# Design review: a nanobody against a RelE/ParE family toxin

The target was a type II toxin-antitoxin system RelE/ParE family toxin from Micrococcales.

Target sequence: MTSEHAEHPEAGAELFAAAERLEEAQPGLGHALFAAVREAISAIERYPDAWPPLTGWEREPVVRAKGTTRFPFRVIYVVNEGVPVILAYAHERQRPGYWRRRYDGILGR

Starting nanobody, numbered sequentially along the chain: EVQLVESGGGLVQAGGSLRLSCVASGIDLSAWYVAWYRQPPGNERDWVATIYDDYTLYADSVKGRFTVSRDNAKNTLYLQMNSLEPEDTATYYCWDSAKKIWGQGTLVTVSS

Backbone model:
């Protein structure tokens, strides 16, 4: 059985770190972040080309972002060979493009 | 065929322990996060514990008493429940986030 999306390992690590910080602030918030991200990923899996391309990113294949409900995070992804590949779970205040090396690594440069 | 099957529930005295299992077939439990929920009689389903990779999160009401783990070779999710209280009485469900499916549940009853 395979997932309907792929995820860069650094993206997974940062999601868990964010969830852990939220859980420390209030029990249950870390799990709620996972749930909100799951919903965003489901939208991406269903309609991978429907979400806005990132402004200022001019490389092919395009990088897109889907916002999460409730939380100030966006799921940053690229469609590679028909499969959405998650590059980052970026907080809205993160420096744009901090995940660039993940993009290069996924695409073999 | 895709399914999750929970087992290990039963009647136990307060202070006792149970180990729940959730065996997956047709899906890979290591694909993304998996979780345990419970539904007390007459109430809504409450989150209990989540595991992603080697990281775990717990609801405040079960911290220190419950341990979630996963055996990827057996495609099985576990919940070790210690120091059980009557308030832990519920049907326990496993949830796979990658395929968005629930198990059928296993009933845990904790008596005084």
């Amino acid at each position: 059985m395979t997932s309907e999306h792929a995820e860069h390992p650094e993206a997974g690590a940062e999601l868990f770190a964010a969830a852990e910080r939220l859980e420390e602030a209030q029990p249950g918030l870390g799990h709620a972040l996972f749930a909100a991200v799951r919903e965003a990923i489901s939208a991406i899996e269903r309609y991978p080309d429907a979400w806005p391309p990132l402004t200022g990113w001019e490389r092919e294949p395009v990088v897109r972002a889907k916002g999460t409900t409730r939380f100030p995070f966006r799921v940053i992804y690229v469609v590679n060979e028909g499969v959405p590949v998650i590059l980052a779970y970026a907080h809205e205040r993160q420096r744009p493009g901090y995940w660039r090396r993940r993009y290069d690594g996924i695409l073999g440069r | 065929e895709v399914q999750l099957v929970e087992s290990g529930g039963g009647l136990v005295q307060a202070g006792g322990s149970l180990r729940l299992s959730c065996v997956a077939s047709g899906i890979d439990l290591s694909a993304w996060y998996v979780a345990w929920y419970r539904q007390p009689p007459g109430n809504e389903r409450d989150w209990v514990a989540t595991i992603y990779d080697d990281y775990t999160l717990y609801a405040d009401s079960v911290k220190g008493r419950f341990t979630v783990s996963r055996d990827n070779a057996k495609n099985t999710l576990y919940l070790q429940m210690n120091s059980l209280e009557p308030e832990d009485t519920a049907t326990y469900y496993c949830w796979d986030s990658a395929k968005k499916i629930w198990g059928q549940g296993t009933l845990v009853t904790v008596s005084s």

All structures were modeled, so every effect on binding is a prediction rather than a measurement.

## CDR2 and the surface around target Phe16

Trial 1, Y55K in the binder's CDR2, was predicted to bind better and became the working design. Lys55 lay against target Phe16 as the tyrosine had, so that contact did not require a ring. Elsewhere, binder Tyr37 gained packing with target His31 and binder Leu57 with target Glu20, while binder Thr50 lost its hydrogen bond to His31.

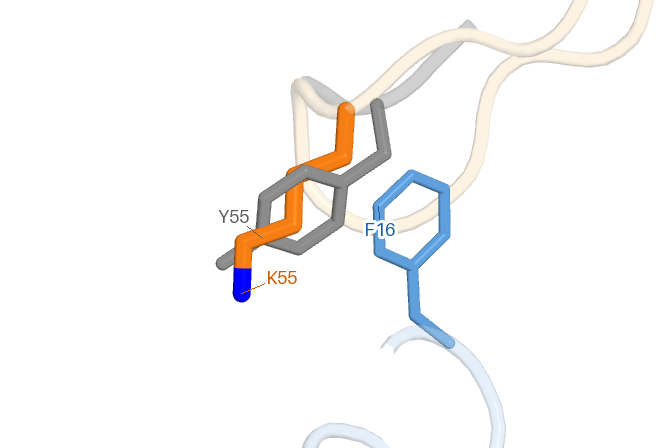
Y55K beside target Phe16, with the old side chain gray, the new one orange and the target blue. Here and below, any dashes link polar atoms that lie close in one sampled model; only those that persist from model to model count as bonds in the text.

Trial 2, Y52I, ranked far lower. Binder Tyr52 had hydrogen-bonded to target Glu7 and rested against target Gly12, Phe16 and Phe34. Isoleucine offers neither the hydroxyl nor the flat ring, and the variant could not be placed reliably.

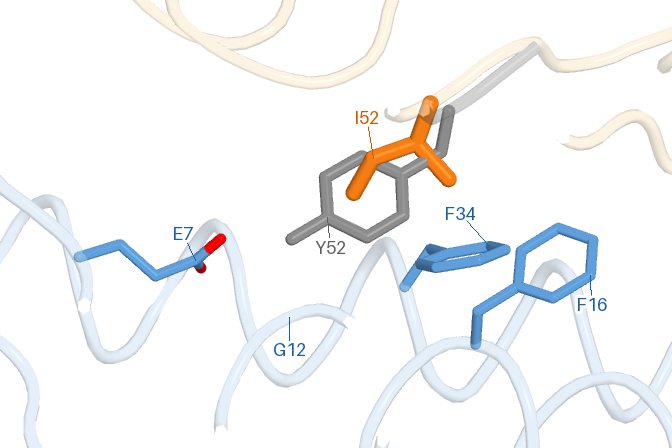
Y52I with target Glu7, Gly12, Phe16 and Phe34.

In trial 3, L57F was predicted to diminish binding sharply. Binder Leu57 had fitted among target Glu20, Glu23, Gly30 and Phe34, all on helices. No dependable complex emerged, perhaps because a rigid ring was too bulky for that space.

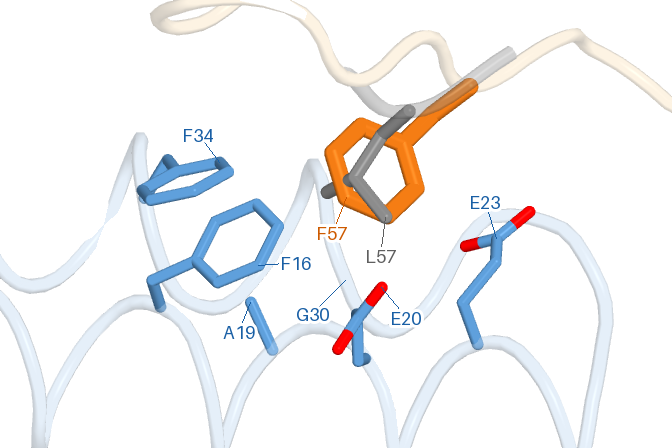
L57F among target Phe16, Glu20, Glu23, Gly30 and Phe34.

With Y52W, trial 4 was predicted to bind much worse. Its placement was uncertain, but aromatic character alone seemed insufficient: tryptophan is larger and lacks the hydroxyl that tyrosine could offer target Glu7.

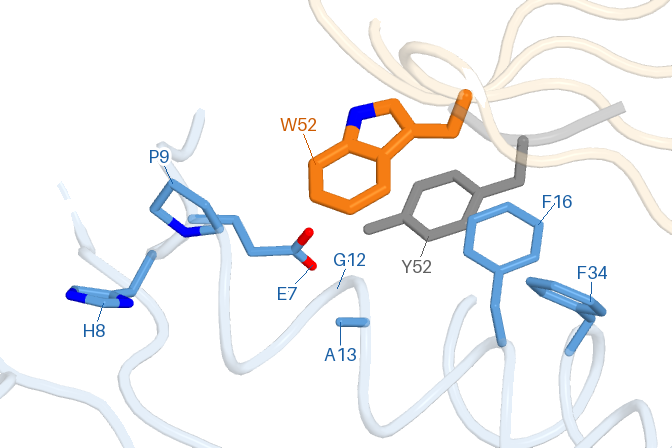
Y52W near target Glu7, Gly12, Phe16 and Phe34.

## CDR1 and CDR2 along the target helices

Trial 5 paired Y33T in CDR1 with Y58V in CDR2 and ranked far lower. Binder Tyr33 had leaned on target Phe34, whereas binder Tyr58 had only grazed target Glu23. Lost aromatic packing was a plausible cause, but the swaps were not separated and the model found no convincing arrangement.

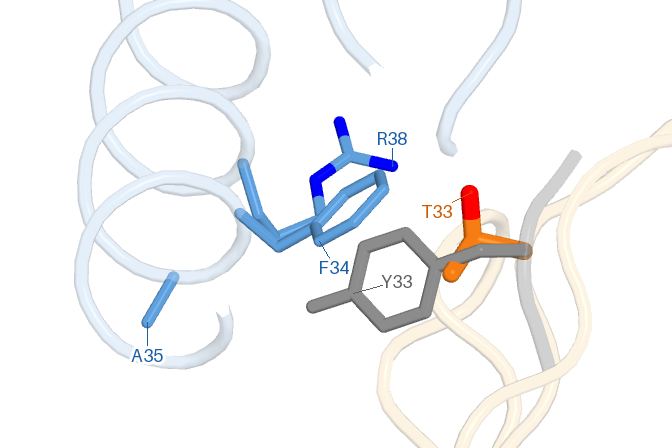
Y33T, laid onto the earlier design's pose, with target Phe34, Ala35 and Arg38.

The CDR2 swap T56N, in trial 6, was predicted to boost binding greatly and was carried forward. Both side chains merely brushed target Phe16, so direct contact did not explain the gain. Binder Tyr33 added packing with target His31 and Ala35, and binder Trp47 with target Gly28, while binder Ser97 lost a backbone hydrogen bond to target Arg38. Asparagine may have favored a loop shape that seated these aromatics better.

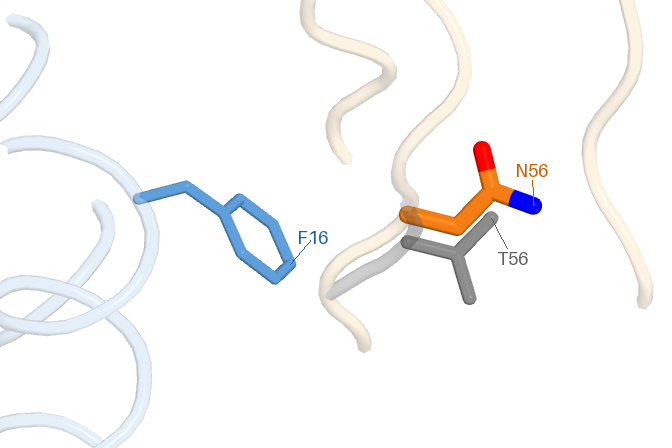
T56N beside target Phe16.

## CDR3 and target Arg38

Trial 7, S97Y, was predicted to bind far worse. The small binder Ser97 had sat against target Arg38, and the variant had no well-defined binding position. A tyrosine may have crowded this helix.

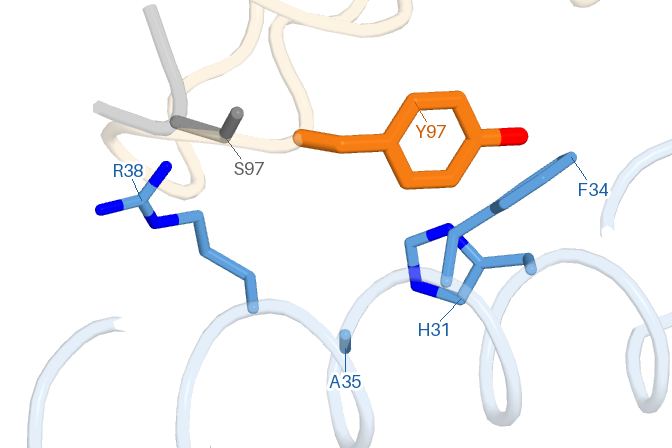
S97Y facing target His31, Phe34, Ala35 and Arg38.

The neighboring swap A98T ranked higher in trial 8 and joined the working design. Binder Ala98 had scarcely reached target Arg38, but Thr98 hydrogen-bonded to it. A hydroxyl can accept a bond from arginine while adding little bulk, which probably accounted for the gain.

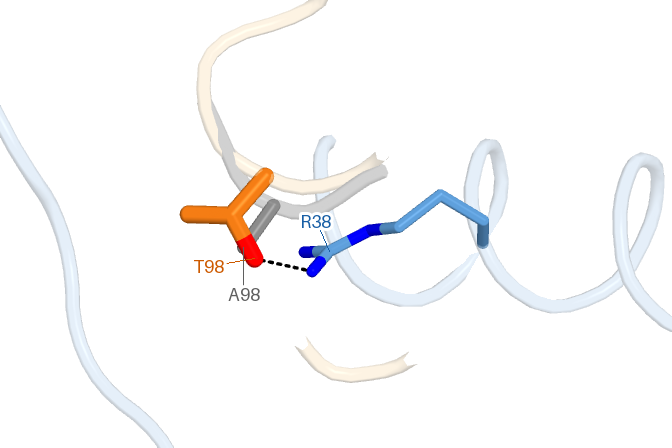
A98T beside target Arg38.

## The CDR2 contacts and the interface rim

Trial 9 combined Y52Q with K99F in CDR3 and was predicted to diminish binding severely. Binder Lys99 had made only glancing contact with target Thr2, while binder Tyr52 had engaged target Glu7, Gly12, Phe16 and Phe34. Glutamine can hydrogen-bond but cannot reproduce a ring's packing. With two swaps and no trustworthy pose, that explanation remained tentative.

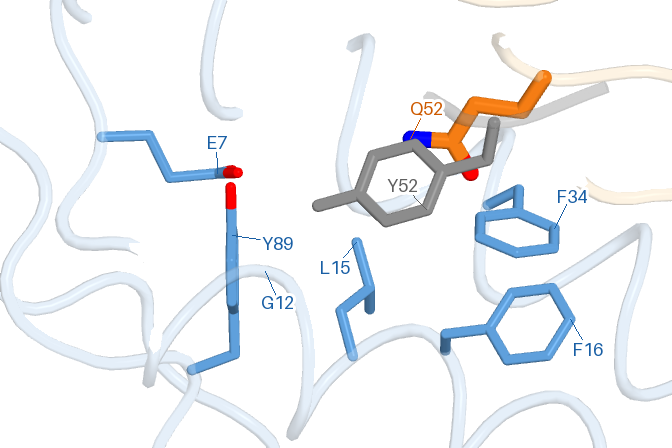
Y52Q with target Glu7, Gly12, Phe16 and Phe34.

Trial 10, K55F, ranked lower. Binder Phe55 met target Ala13 as well as Phe16, binder Asp60 reached target Pro27, and binder Lys100 formed a salt bridge with target Glu39. However, binder Tyr52 lost its packing with Phe16, and binder Leu57 with target Glu20. The new ring may have competed with Tyr52 for the same surface.

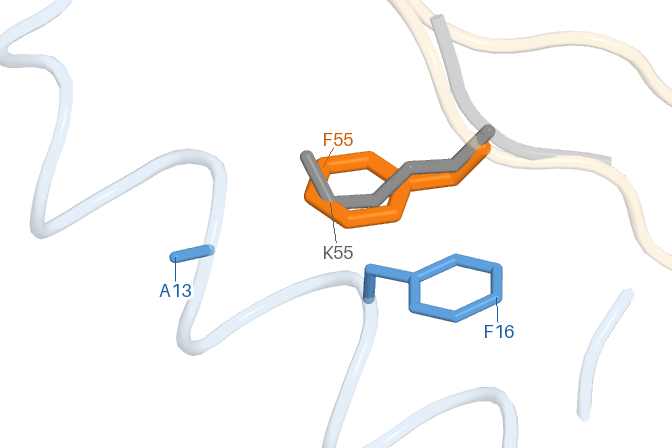
K55F beside target Ala13 and Phe16.

Together, V34M in CDR1 and K99R were predicted to bind better in trial 11, and both were kept. Neither new residue contacted the target consistently, so any benefit seemed indirect and could not be assigned to one swap. Binder Lys100 gained the salt bridge with target Glu39, binder Asp60 met target Pro27, and binder Leu57 traded target Glu23 for Phe16.

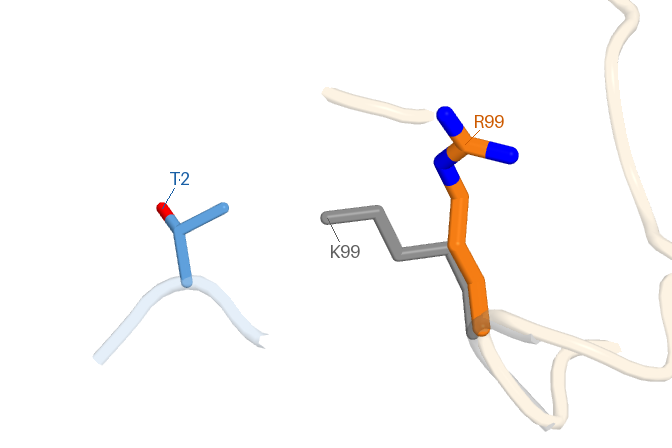
K99R with target Thr2.

Trial 12, Y58R, ranked about the same and was not adopted. Either side chain only skimmed target Glu23, so the added positive charge found no salt bridge. Binder Leu57 exchanged target Phe16 for Ala19, Glu23 and His31, and binder Asp60 left target Pro27, with no apparent net benefit.

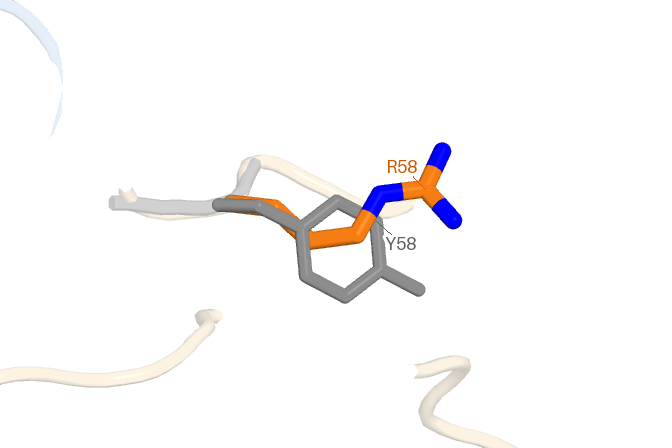
Y58R, with no target residue near enough to be drawn.

## The binder face opposite target His31, Phe34 and Arg38

Trial 13 introduced T50Y and S97D and was predicted to bind much worse. Binder Thr50 had by then regained its hydrogen bond to target His31; Tyr50 instead pressed against His31 and Phe34. Binder Asp97 touched target Arg38 without forming a salt bridge. The binder shifted, and its Trp32 lost a hydrogen bond to target Glu7 and packing with target Leu15 and Phe34. Added bulk may have displaced CDR1, though either swap could have been responsible.

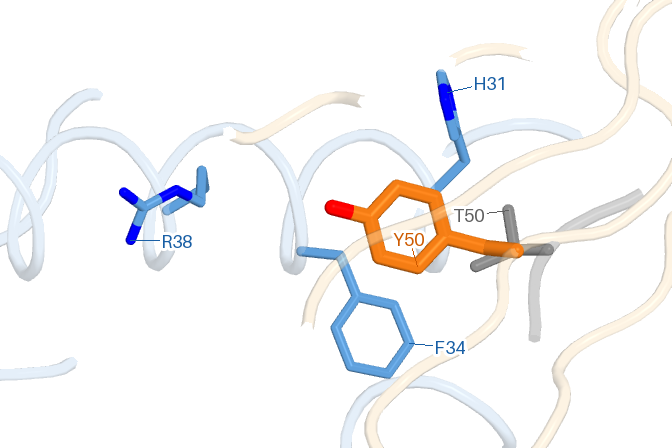
T50Y with target His31, Phe34 and Arg38.

In trial 14, S97R ranked far lower. The swap put a long, positive side chain where serine had adjoined target Arg38, and the docking became unreliable. Crowding would fit both this result and S97Y, with charge repulsion a possible extra cost here.

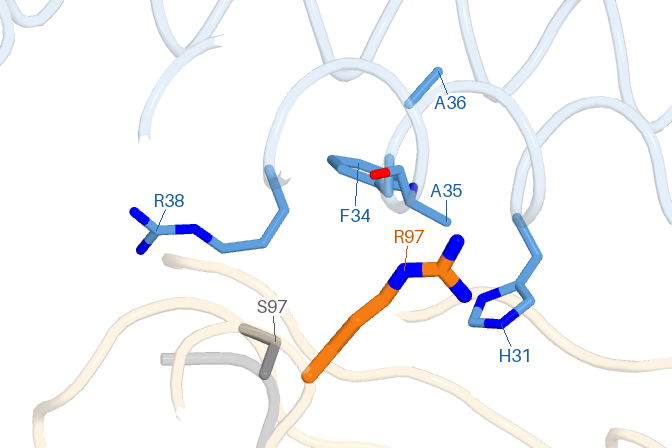
S97R, laid onto the earlier design's pose, near target His31, Phe34, Ala35 and Arg38.

Y52E was predicted to diminish binding greatly in trial 15. No credible pose was found. The swap removed the ring that had covered target Gly12, Phe16 and Phe34, and probably brought a negative charge toward target Glu7, the tyrosine's hydrogen-bond partner.

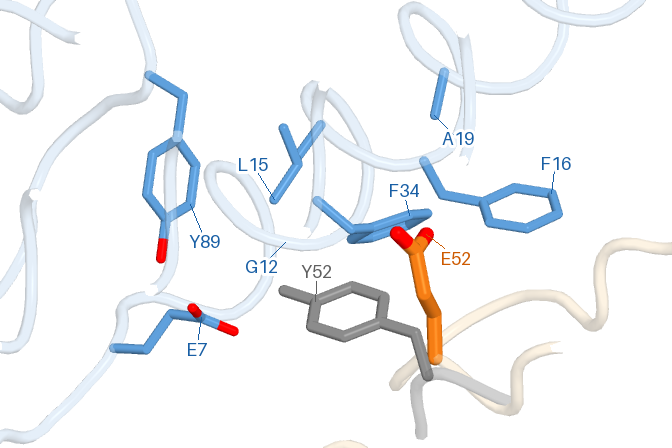
Y52E, laid onto the earlier design's pose, near target Glu7, Gly12, Phe16 and Phe34.

Trial 16, carrying Y33G and L57E, ranked far lower. Binder Tyr33 had spanned target His31, Phe34, Ala35 and Arg38, and binder Leu57 had contacted target Phe16, Gly30 and Phe34. The variant docked differently, with its Gly33 grazing target Tyr47 and its Glu57 lying against target Trp51 and salt-bridging to target Lys66. Stripping out both hydrophobic contacts likely made the original site unattractive.

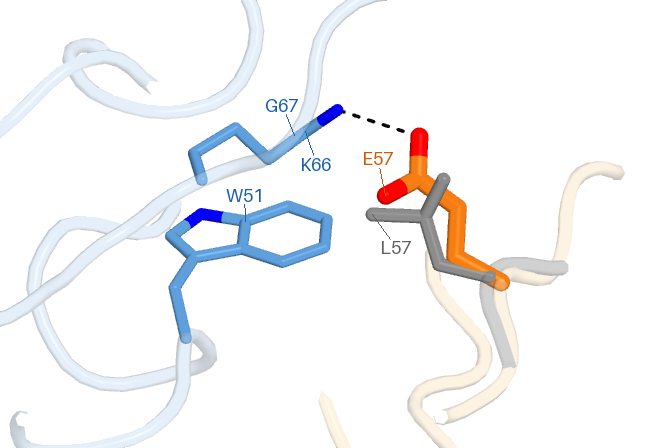
L57E, with the old binder laid onto the new pose, near target Trp51, Lys66 and Gly67.

## The CDR2 and CDR3 edges

With K55F and R99K, trial 17 was predicted to bind far worse, and neither swap was kept. Binder Phe55 retained contact with target Phe16, but binder Tyr52 lost it, as in trial 10. Neither residue at binder position 99 held a steady target contact, so the contacts did not explain why this drop was larger.

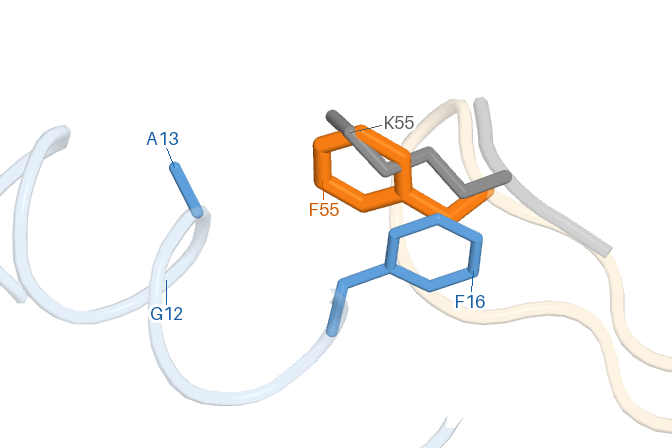
K55F with target Gly12, Ala13 and Phe16.

## The whole interface

The best design came from trial 11. It carried V34M, Y55K, T56N, A98T and K99R, had a confidently modeled interface, and was predicted to bind far better than the starting nanobody.

Final sequence: EVQLVESGGGLVQAGGSLRLSCVASGIDLSAWYMAWYRQPPGNERDWVATIYDDKNLYADSVKGRFTVSRDNAKNTLYLQMNSLEPEDTATYYCWDSTRKIWGQGTLVTVSS

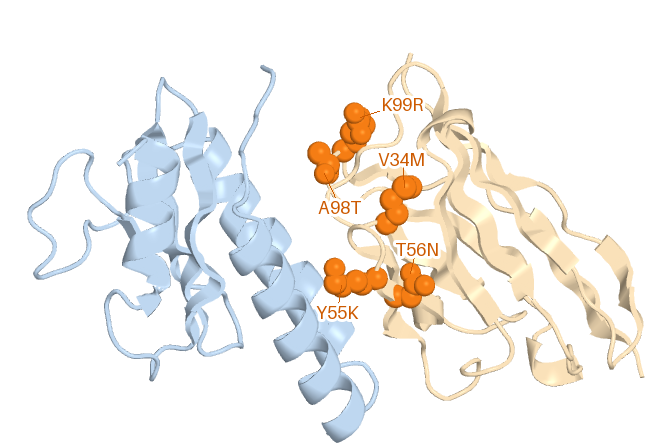
The final complex, with the target pale blue, the binder pale orange and side chains that differ from the start as orange spheres.

The predictions favored a binder that covered target Phe16, Phe34 and their helical neighbors with Trp32, Tyr33, Tyr52 and a moderately sized Leu57. Tyrosine at 52 supplied both packing and a hydrogen bond to target Glu7, and every variant replacing it ranked far lower. Binder Trp32 also bonded to Glu7, while binder Tyr37, Trp47 and Thr50 bonded to target His31, although positions 32, 37 and 47 were never varied.

Around that core, the predictions favored lysine at binder position 55, asparagine at 56, a small serine at 97 and a hydrogen-bonding threonine at 98 for target Arg38, with binder Lys100 paired to target Glu39. Binder Met34 and Arg99 were supported as a pair. The predictions argued against rings at binder positions 55 and 57, bulky side chains at 97, and combinations that removed Tyr33 or displaced Trp32.